A tryptophan on one of the target's helices was the most distinctive residue of this site, lying in a hydrophobic patch with a methionine and a second tryptophan. The target was a replication protein from Betaproteobacteria, and the binder was a three-helix minibinder of 64 residues.

Target sequence: MKLQDIRTRTAYNPLALPTQKAATRTWLSGMSKDFPLALTLTLKQTIVETTDRGTYKRKLTRIDCERIAKRFTQKLNREVFGKYAAEKGGKSLKYLPVVEGERSNKNLHLHFAIGGLPSHVKFNQFDTLVSQAKLQVESIEAEYKVSLADSGWIEYITKELGTKDTDNVLWTLA

Starting binder: NPTKKEVKKAGRKLVKELKKYNASAAEAVLLAPEYAKKYTDSTQQLLFFRVVNKYVKKQARKEQ

The predicted pose of the binder on its target:
Amino acid sequence: MKLQDIRTRTAYNPLALPTQKAATRTWLSGMSKDFPLALTLTLKQTIVETTDRGTYKRKLTRIDCERIAKRFTQKLNREVFGKYAAEKGGKSLKYLPVVEGERSNKNLHLHFAIGGLPSHVKFNQFDTLVSQAKLQVESIEAEYKVSLADSGWIEYITKELGTKDTDNVLWTLA
Amino acid sequence: NPTKKEVKKAGRKLVKELKKYNASAAEAVLLAPEYAKKYTDSTQQLLFFRVVNKYVKKQARKEQ
Repeated sequence: MKLQDIRTRTAYNPLALPTQKAATRTWLSGMSKDFPLALTLTLKQTIVETTDRGTYKRKLTRIDCERIAKRFTQKLNREVFGKYAAEKGGKSLKYLPVVEGERSNKNLHLHFAIGGLPSHVKFNQFDTLVSQAKLQVESIEAEYKVSLADSGWIEYITKELGTKDTDNVLWTLA
Repeated sequence: NPTKKEVKKAGRKLVKELKKYNASAAEAVLLAPEYAKKYTDSTQQLLFFRVVNKYVKKQARKEQ
């Protein structure tokens, strides 16, 4: 399909052009088969920094969420594949990470759609590996959930995509 | 299989075309998967889209 084809179709039927949010969510949901695992991480909403000048608290930001997600995926890759294979061999799971922001009164959370798990790693072993990885990353709370993703998981975690001028999908980690 | 650099270059090539024809955010998002489907690996498709998405966000802001 070319741009001209899209413009020809929407000239005759303007309702055939979805919103950019809907189009993005439809495309990502089409990848559901590649991401059979669902993960939700809850995060501490304050960052505690200790320096020579003292201890400081600040609010968790989206930039912090991306940093935390990156560290978590690095640790999880090491737990699944081993340190050498993950760090030197480049072995990695497949990730679709999403920051779920709330209106001003709710907490930031991380949702992941995950794939590429080696066939010898069973689901309950994966849950243990997630627990081990999260303990190595600051700001991740004790509460988390690992499950088998259904076909609606990616649609669910992307529900806030494009509703504001913020990008909820952490594309740099995908 | 293409390298990450080759996937990113392909994405930038599509962005140039989108800019040339002033494609809307929605048009860009509909078109990007048609170009990315040649990549069998979903992580390469996501990398391709990451490049195009910079244009999508800029256009979406202008359209609001």

All structures and binding effects here came from computed models of the complex, not from measurements. Each mutant was built on the best design so far, called the template, and compared with it.

## Mutant 1: position 42

S42->M made the modelled interaction weaker. At the start of binder helix 3, serine had hydrogen-bonded to target D34. Methionine still touched D34 and also reached target M31 and F35, but lost the hydrogen bond. The added hydrophobic contact apparently did not make up for it, and serine stayed.

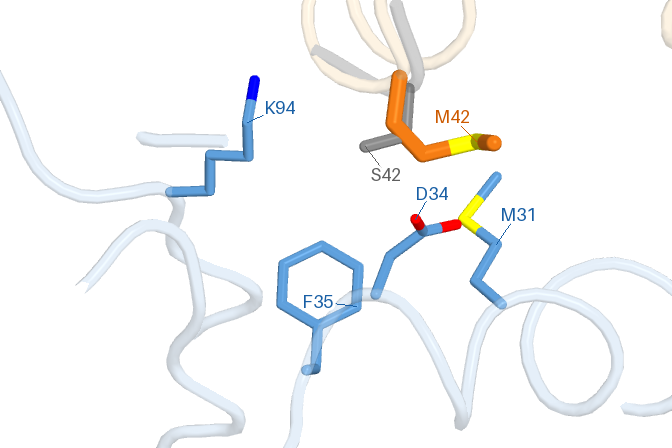
S42->M beside target M31, D34, F35 and K94, with the old side chain in gray, the new one in orange and target residues in blue. Here and below, any dashes link polar atoms that lie close in one sampled model; some don't hold up in repeat predictions, and the text doesn't count them.

## Mutant 2: positions 23, 27, 41 and 56

Together, A23->W, E27->L, D41->A and V56->H were predicted to be severely damaging. The binder could no longer be placed reliably, so only the old contacts offered clues. Binder E27 and D41 had formed salt bridges with target R7 and K94, while binder A23 and V56 had rested against target L3 and Q20. Losing both charge pairs was a plausible cause, though the larger side chains could also have interfered.

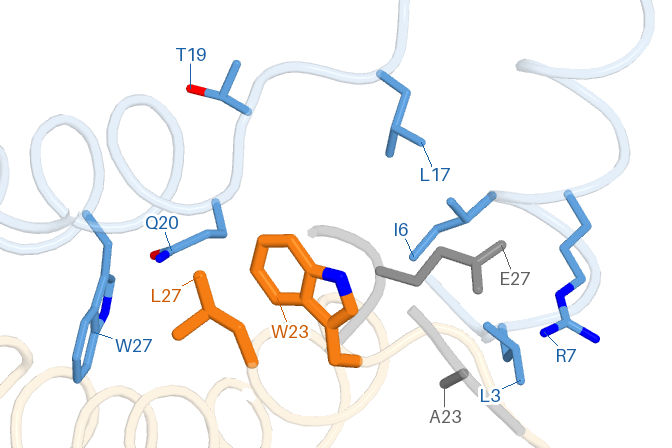
E27->L and A23->W overlaid on the template's pose, near target L3, I6, R7 and L17.

## Mutant 3: positions 21 and 53

The pair Y21->Q and N53->F was expected to hurt and was dropped. Glutamine in binder helix 1 preserved the contact with target L3 and the backbone hydrogen bond to target R7. In helix 3, asparagine had only grazed target D167 and W171, whereas phenylalanine lay against T166 and W171. Binder Q64 also picked up target K164. These contacts did not explain the decline.

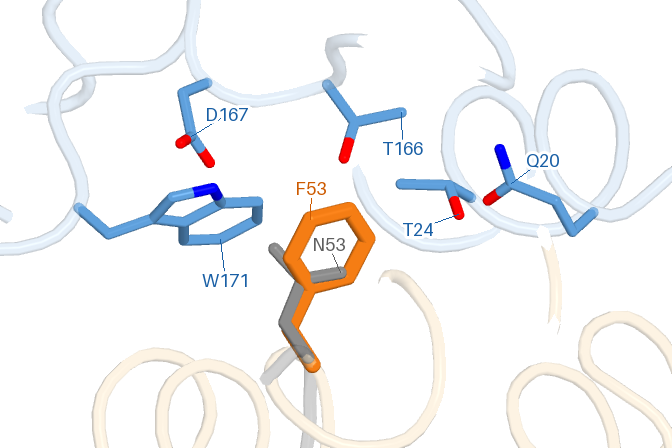
N53->F with target T166, D167 and W171.

## Mutant 4: positions 27 and 45

With E27->S and Q45->M, the modelled interaction became much weaker, and no dependable binding geometry emerged. Binder E27 in helix 2 had touched target L3 while pairing with R7, and binder Q45 in helix 3 had contacted target M31. A short, neutral serine could not replace that salt bridge. Suspicion again fell on losing E27, but it was never mutated alone.

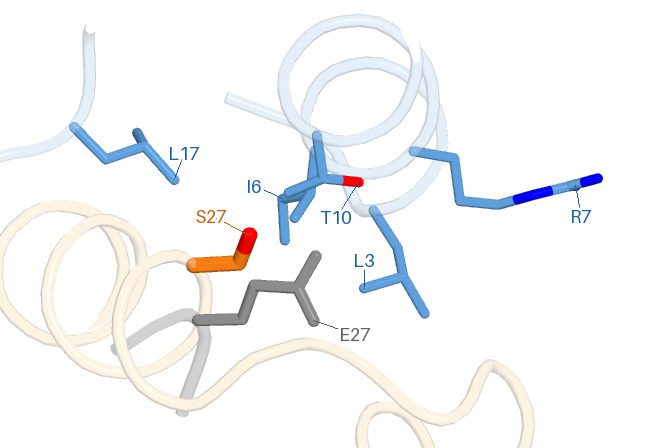
E27->S near target L3, I6 and R7.

## Mutant 5: positions 24, 26, 53 and 60

The combination of S24->T, A26->L, N53->F and A60->N was predicted to be advantageous and became the template. Leucine in binder helix 2 kept alanine's contact with target L17 and extended to Q20. In helix 3, F53 settled against target T166, D167 and W171. Binder N60, replacing an alanine with no stable partner, hydrogen-bonded to target Q20 and the backbone of K164. Binder loop position 24 still made no lasting contact.

Elsewhere, binder S42 gained target M31 and F35, while a few contacts disappeared, including the backbone hydrogen bond from binder N22 to target R7. The new packing and hydrogen bonds probably outweighed the losses, but no single mutation could take the credit.

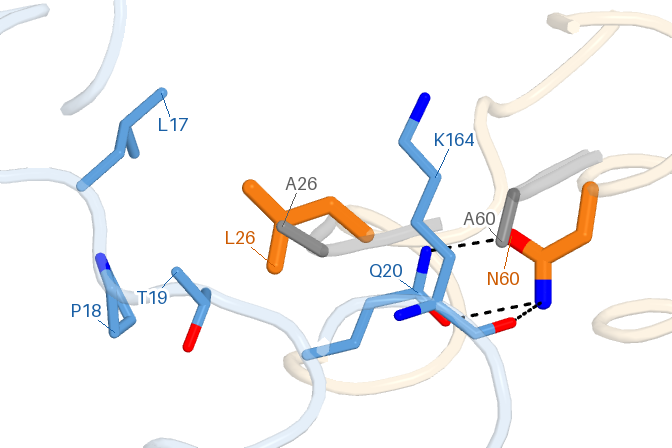
A26->L and A60->N with target L17, P18, T19, Q20 and K164.

## Mutant 6: positions 21 and 34

Y21->Q with E34->L was predicted to be tolerated, with no gain to carry forward. Glutamine again maintained the contacts with target L3 and R7, and leucine in binder helix 2 touched target M1 as glutamate had.

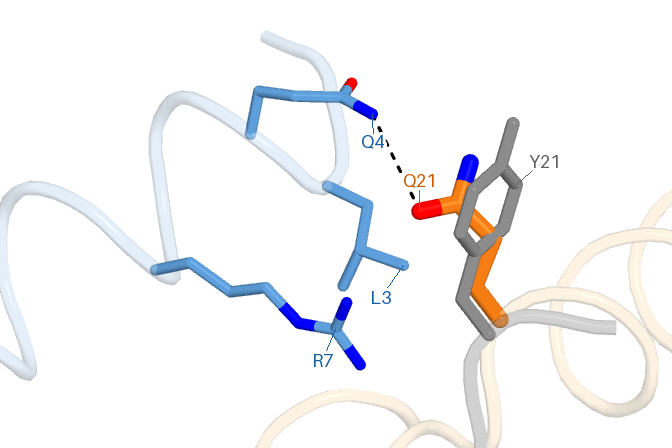
Y21->Q beside target L3, Q4 and R7.

## Mutant 7: position 21

On its own, Y21->Q left the modelled interaction essentially unchanged, and tyrosine stayed. Contact with target L3 survived, as did the hydrogen bond to target R7. That bond used the binder's backbone, which probably explained why the aromatic ring was dispensable.

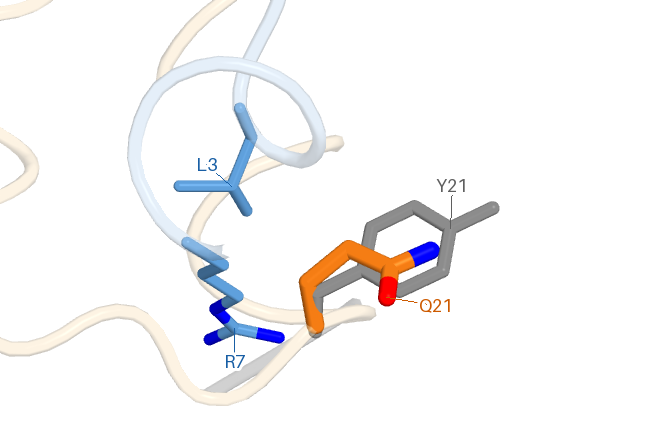
Y21->Q with target L3 and R7.

## Mutant 8: positions 33, 42, 46 and 53

Combining P33->S, S42->H, L46->F and F53->I weakened the modelled interaction. Binder S33 still touched target W27, and H42 retained the hydrogen bond to target D34 but lost F35. Binder F46 added target L28, F35, L96 and W171 to leucine's partners, W27, M31 and A174. Binder I53, however, only brushed target T166 and W171. Looser packing there may have contributed. Whatever the cause, the wider reach of F46 did not rescue the set.

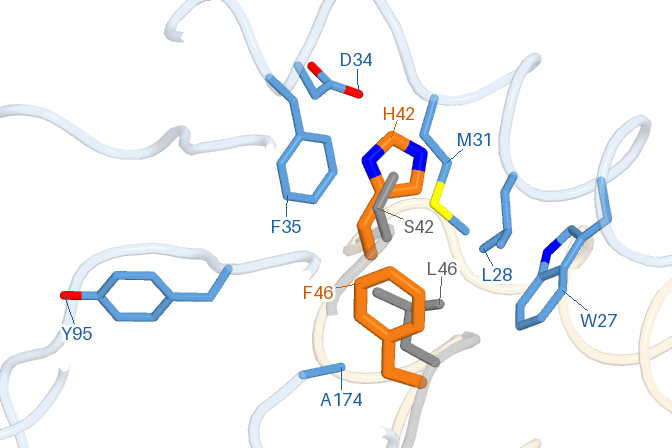
L46->F and S42->H among target W27, L28, M31, D34, F35 and A174.

## Mutant 9: positions 21, 30, 35 and 53

Y21->F, L30->E, Y35->F and F53->L were together expected to make little difference, so the template stood. In binder helix 2, E30 exchanged leucine's contact with target I6 for a salt bridge to R9 and contact with P18. Binder L53 held on to target W171 but lost T166 and D167. Binder F21 behaved like tyrosine, and position 35 remained peripheral. Gains and losses may have cancelled, or each may have been small.

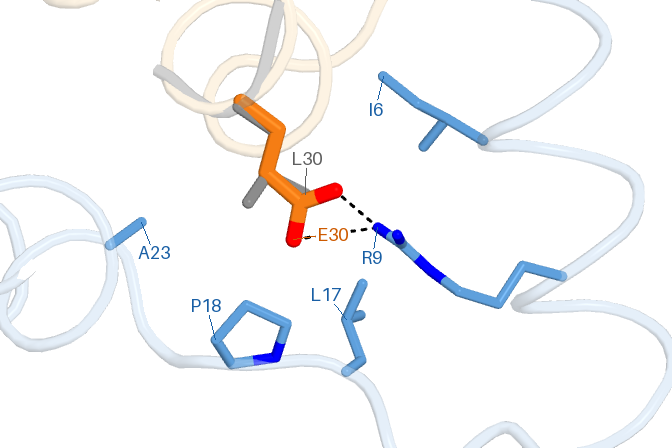
L30->E near target I6, R9 and P18.

## Mutant 10: position 34

E34->L alone was predicted to be neutral and was not kept. Either side chain lay against target M1, suggesting that this contact did not need a charge. Meanwhile, binder L30 gained target P18 and binder F53 lost target T166.

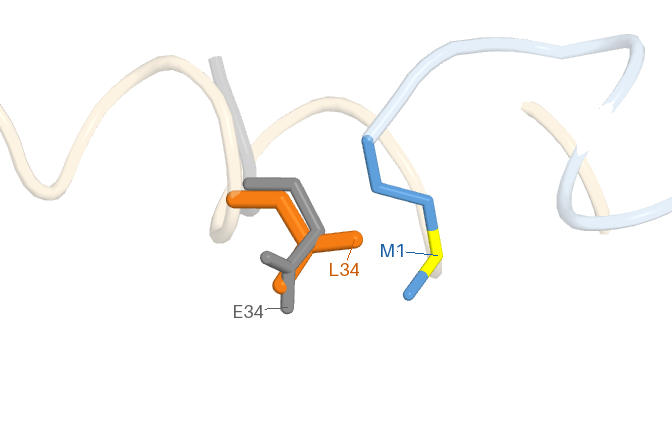
E34->L beside target M1.

## Mutant 11: positions 11 and 32

G11->A and A32->G made the modelled interaction stronger, and both entered the template. Neither binder position, in helices 1 and 2 respectively, touched the target consistently before or after. The only contact change was binder L46 losing target W27, which did not explain the gain. Adding a methyl group to one helix and removing one from another might have adjusted the binder's internal packing.

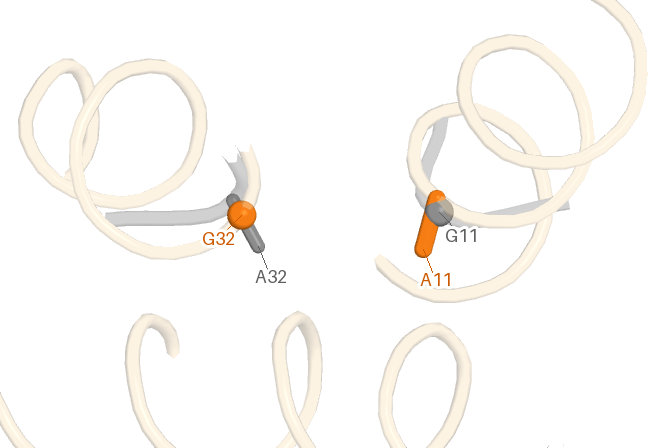
A32->G and G11->A, with no target residue close enough to be drawn.

## Mutant 12: positions 31, 33, 35 and 50

The set L31->K, P33->I, Y35->Q and R50->N was expected to hurt badly, and it gave no trustworthy docked structure. Binder L31 had nestled against target K2, L3 and I6, where an added positive charge would probably fit poorly. Binder R50 had lain along target W171 and T172 and hydrogen-bonded to the T172 backbone, a long reach for asparagine. Binder P33 had contacted target W27, while Y35 was marginal. The individual effects could not be separated.

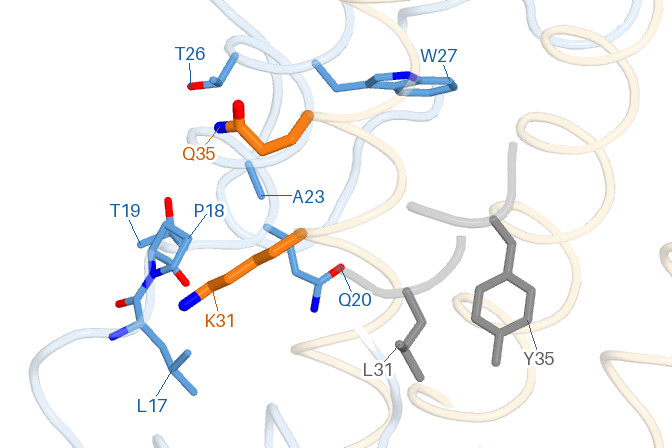
L31->K and Y35->Q superimposed on the template's pose, with target residues including L17, P18, Q20 and W27.

## Mutant 13: positions 26 and 35

L26->F plus Y35->F left the modelled interaction far weaker. The ring at binder position 26 kept target L17 but traded Q20 for T19, and binder S42 lost target F35. Binder position 35 hardly met the target either way. Since Y35->F had appeared in a tolerated set, a poor fit of the bulky ring at 26 was the likelier explanation, though unproven.

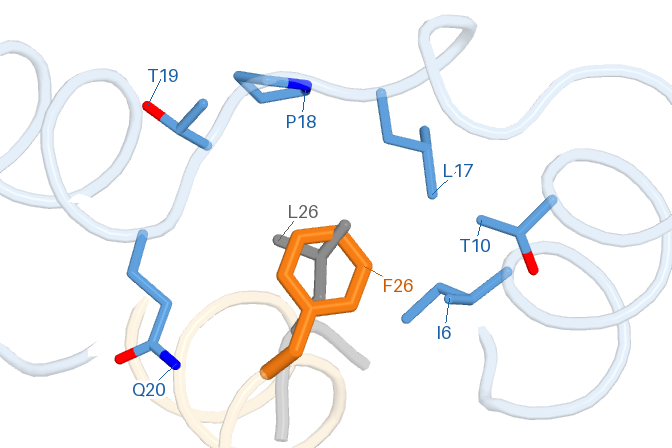
L26->F near target L17, P18, T19 and Q20.

## Mutant 14: position 34 again

On the updated template, E34->L was again predicted to be tolerated without benefit. As before, leucine preserved contact with target M1 while binder F53 lost target T166. Glutamate stayed.

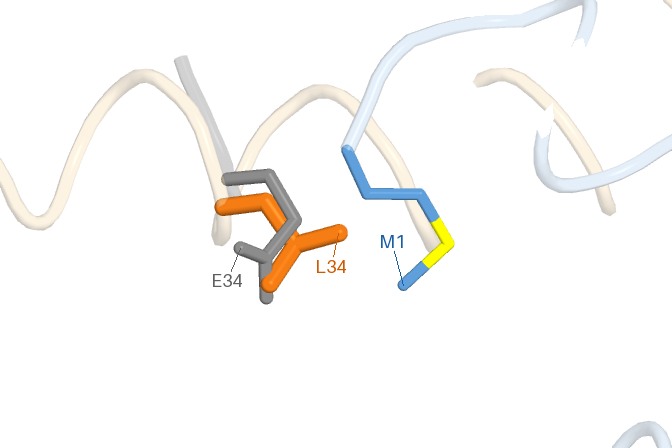
E34->L next to target M1.

## Mutant 15: positions 41 and 64

D41->A with Q64->L was predicted to be highly damaging. Alanine removed the salt bridge from the loop before binder helix 3 to target K94. At the binder's C-terminus, leucine lost only a glancing contact with target K164, and elsewhere binder L46 regained target W27. The missing salt bridge seemed the likelier cause, consistent with mutant 2, although neither mutant isolated it.

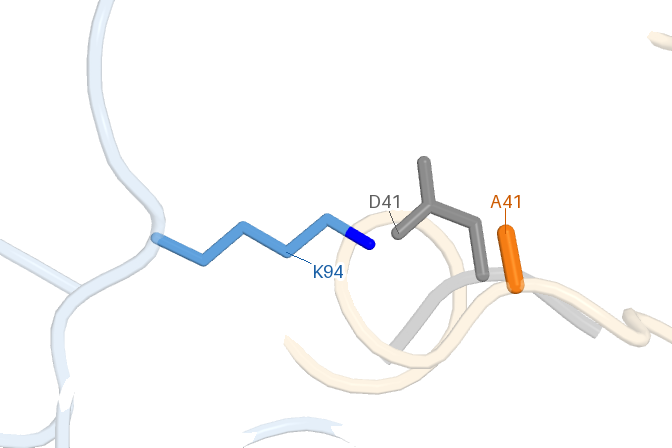
D41->A opposite target K94.

## Mutant 16: position 33

P33->I strengthened the modelled interaction and was kept. Proline in binder helix 2 had touched only target W27, whereas isoleucine reached both W27 and target A23. Binder L46 recovered target W27, L26 added target T19, and E34 hydrogen-bonded to the backbone of target M1, while S42 lost target F35.

Isoleucine probably covered this hydrophobic surface better, and it also restored a backbone NH to the helix. The same mutation had been part of mutant 12, showing how a damaging set could conceal a useful change.

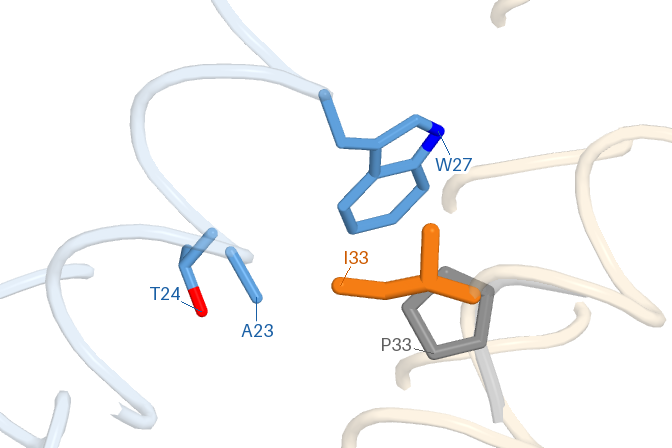
P33->I with target A23, T24 and W27.

## What the predictions favored

Mutant 16 was the best design overall, with a far stronger modelled interaction than the start. It carried G11->A, S24->T, A26->L, A32->G, P33->I, N53->F and A60->N.

Final binder: NPTKKEVKKAARKLVKELKKYNATALEAVLLGIEYAKKYTDSTQQLLFFRVVFKYVKKQNRKEQ

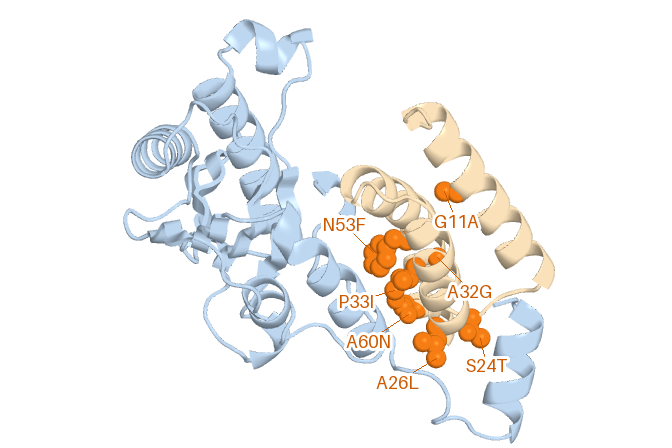
The final complex, with the target in pale blue, the binder in pale orange and side chains that differ from the start as orange spheres.

The predictions favored a hydrophobic center, with binder I33, L46 and F49 around target W27, and F49, R50 and F53 against target W171. Binder L26, L30 and L31 extended this surface over the target's N-terminal region. Isoleucine at 33 was the only gain isolated by a single mutation. Binder A11 with G32, and L26, F53 and N60, were favored only within combinations, and F53 also appeared in a losing pair.

Around that center, the models favored matched polar partners: binder E27 with target R7, S42 with target D34, R50 with the target T172 backbone, and N60 with target Q20 and the K164 backbone. An acid at binder position 41 also looked worth keeping, although its bridge to target K94 was not among the final model's contacts.

Binder positions 21 and 34 tolerated the replacements tried. The predictions argued against methionine at binder position 42 and, less certainly because other mutations came along, against phenylalanine at 26, lysine at 31, a short side chain at 50, or removing the acids at 27 and 41.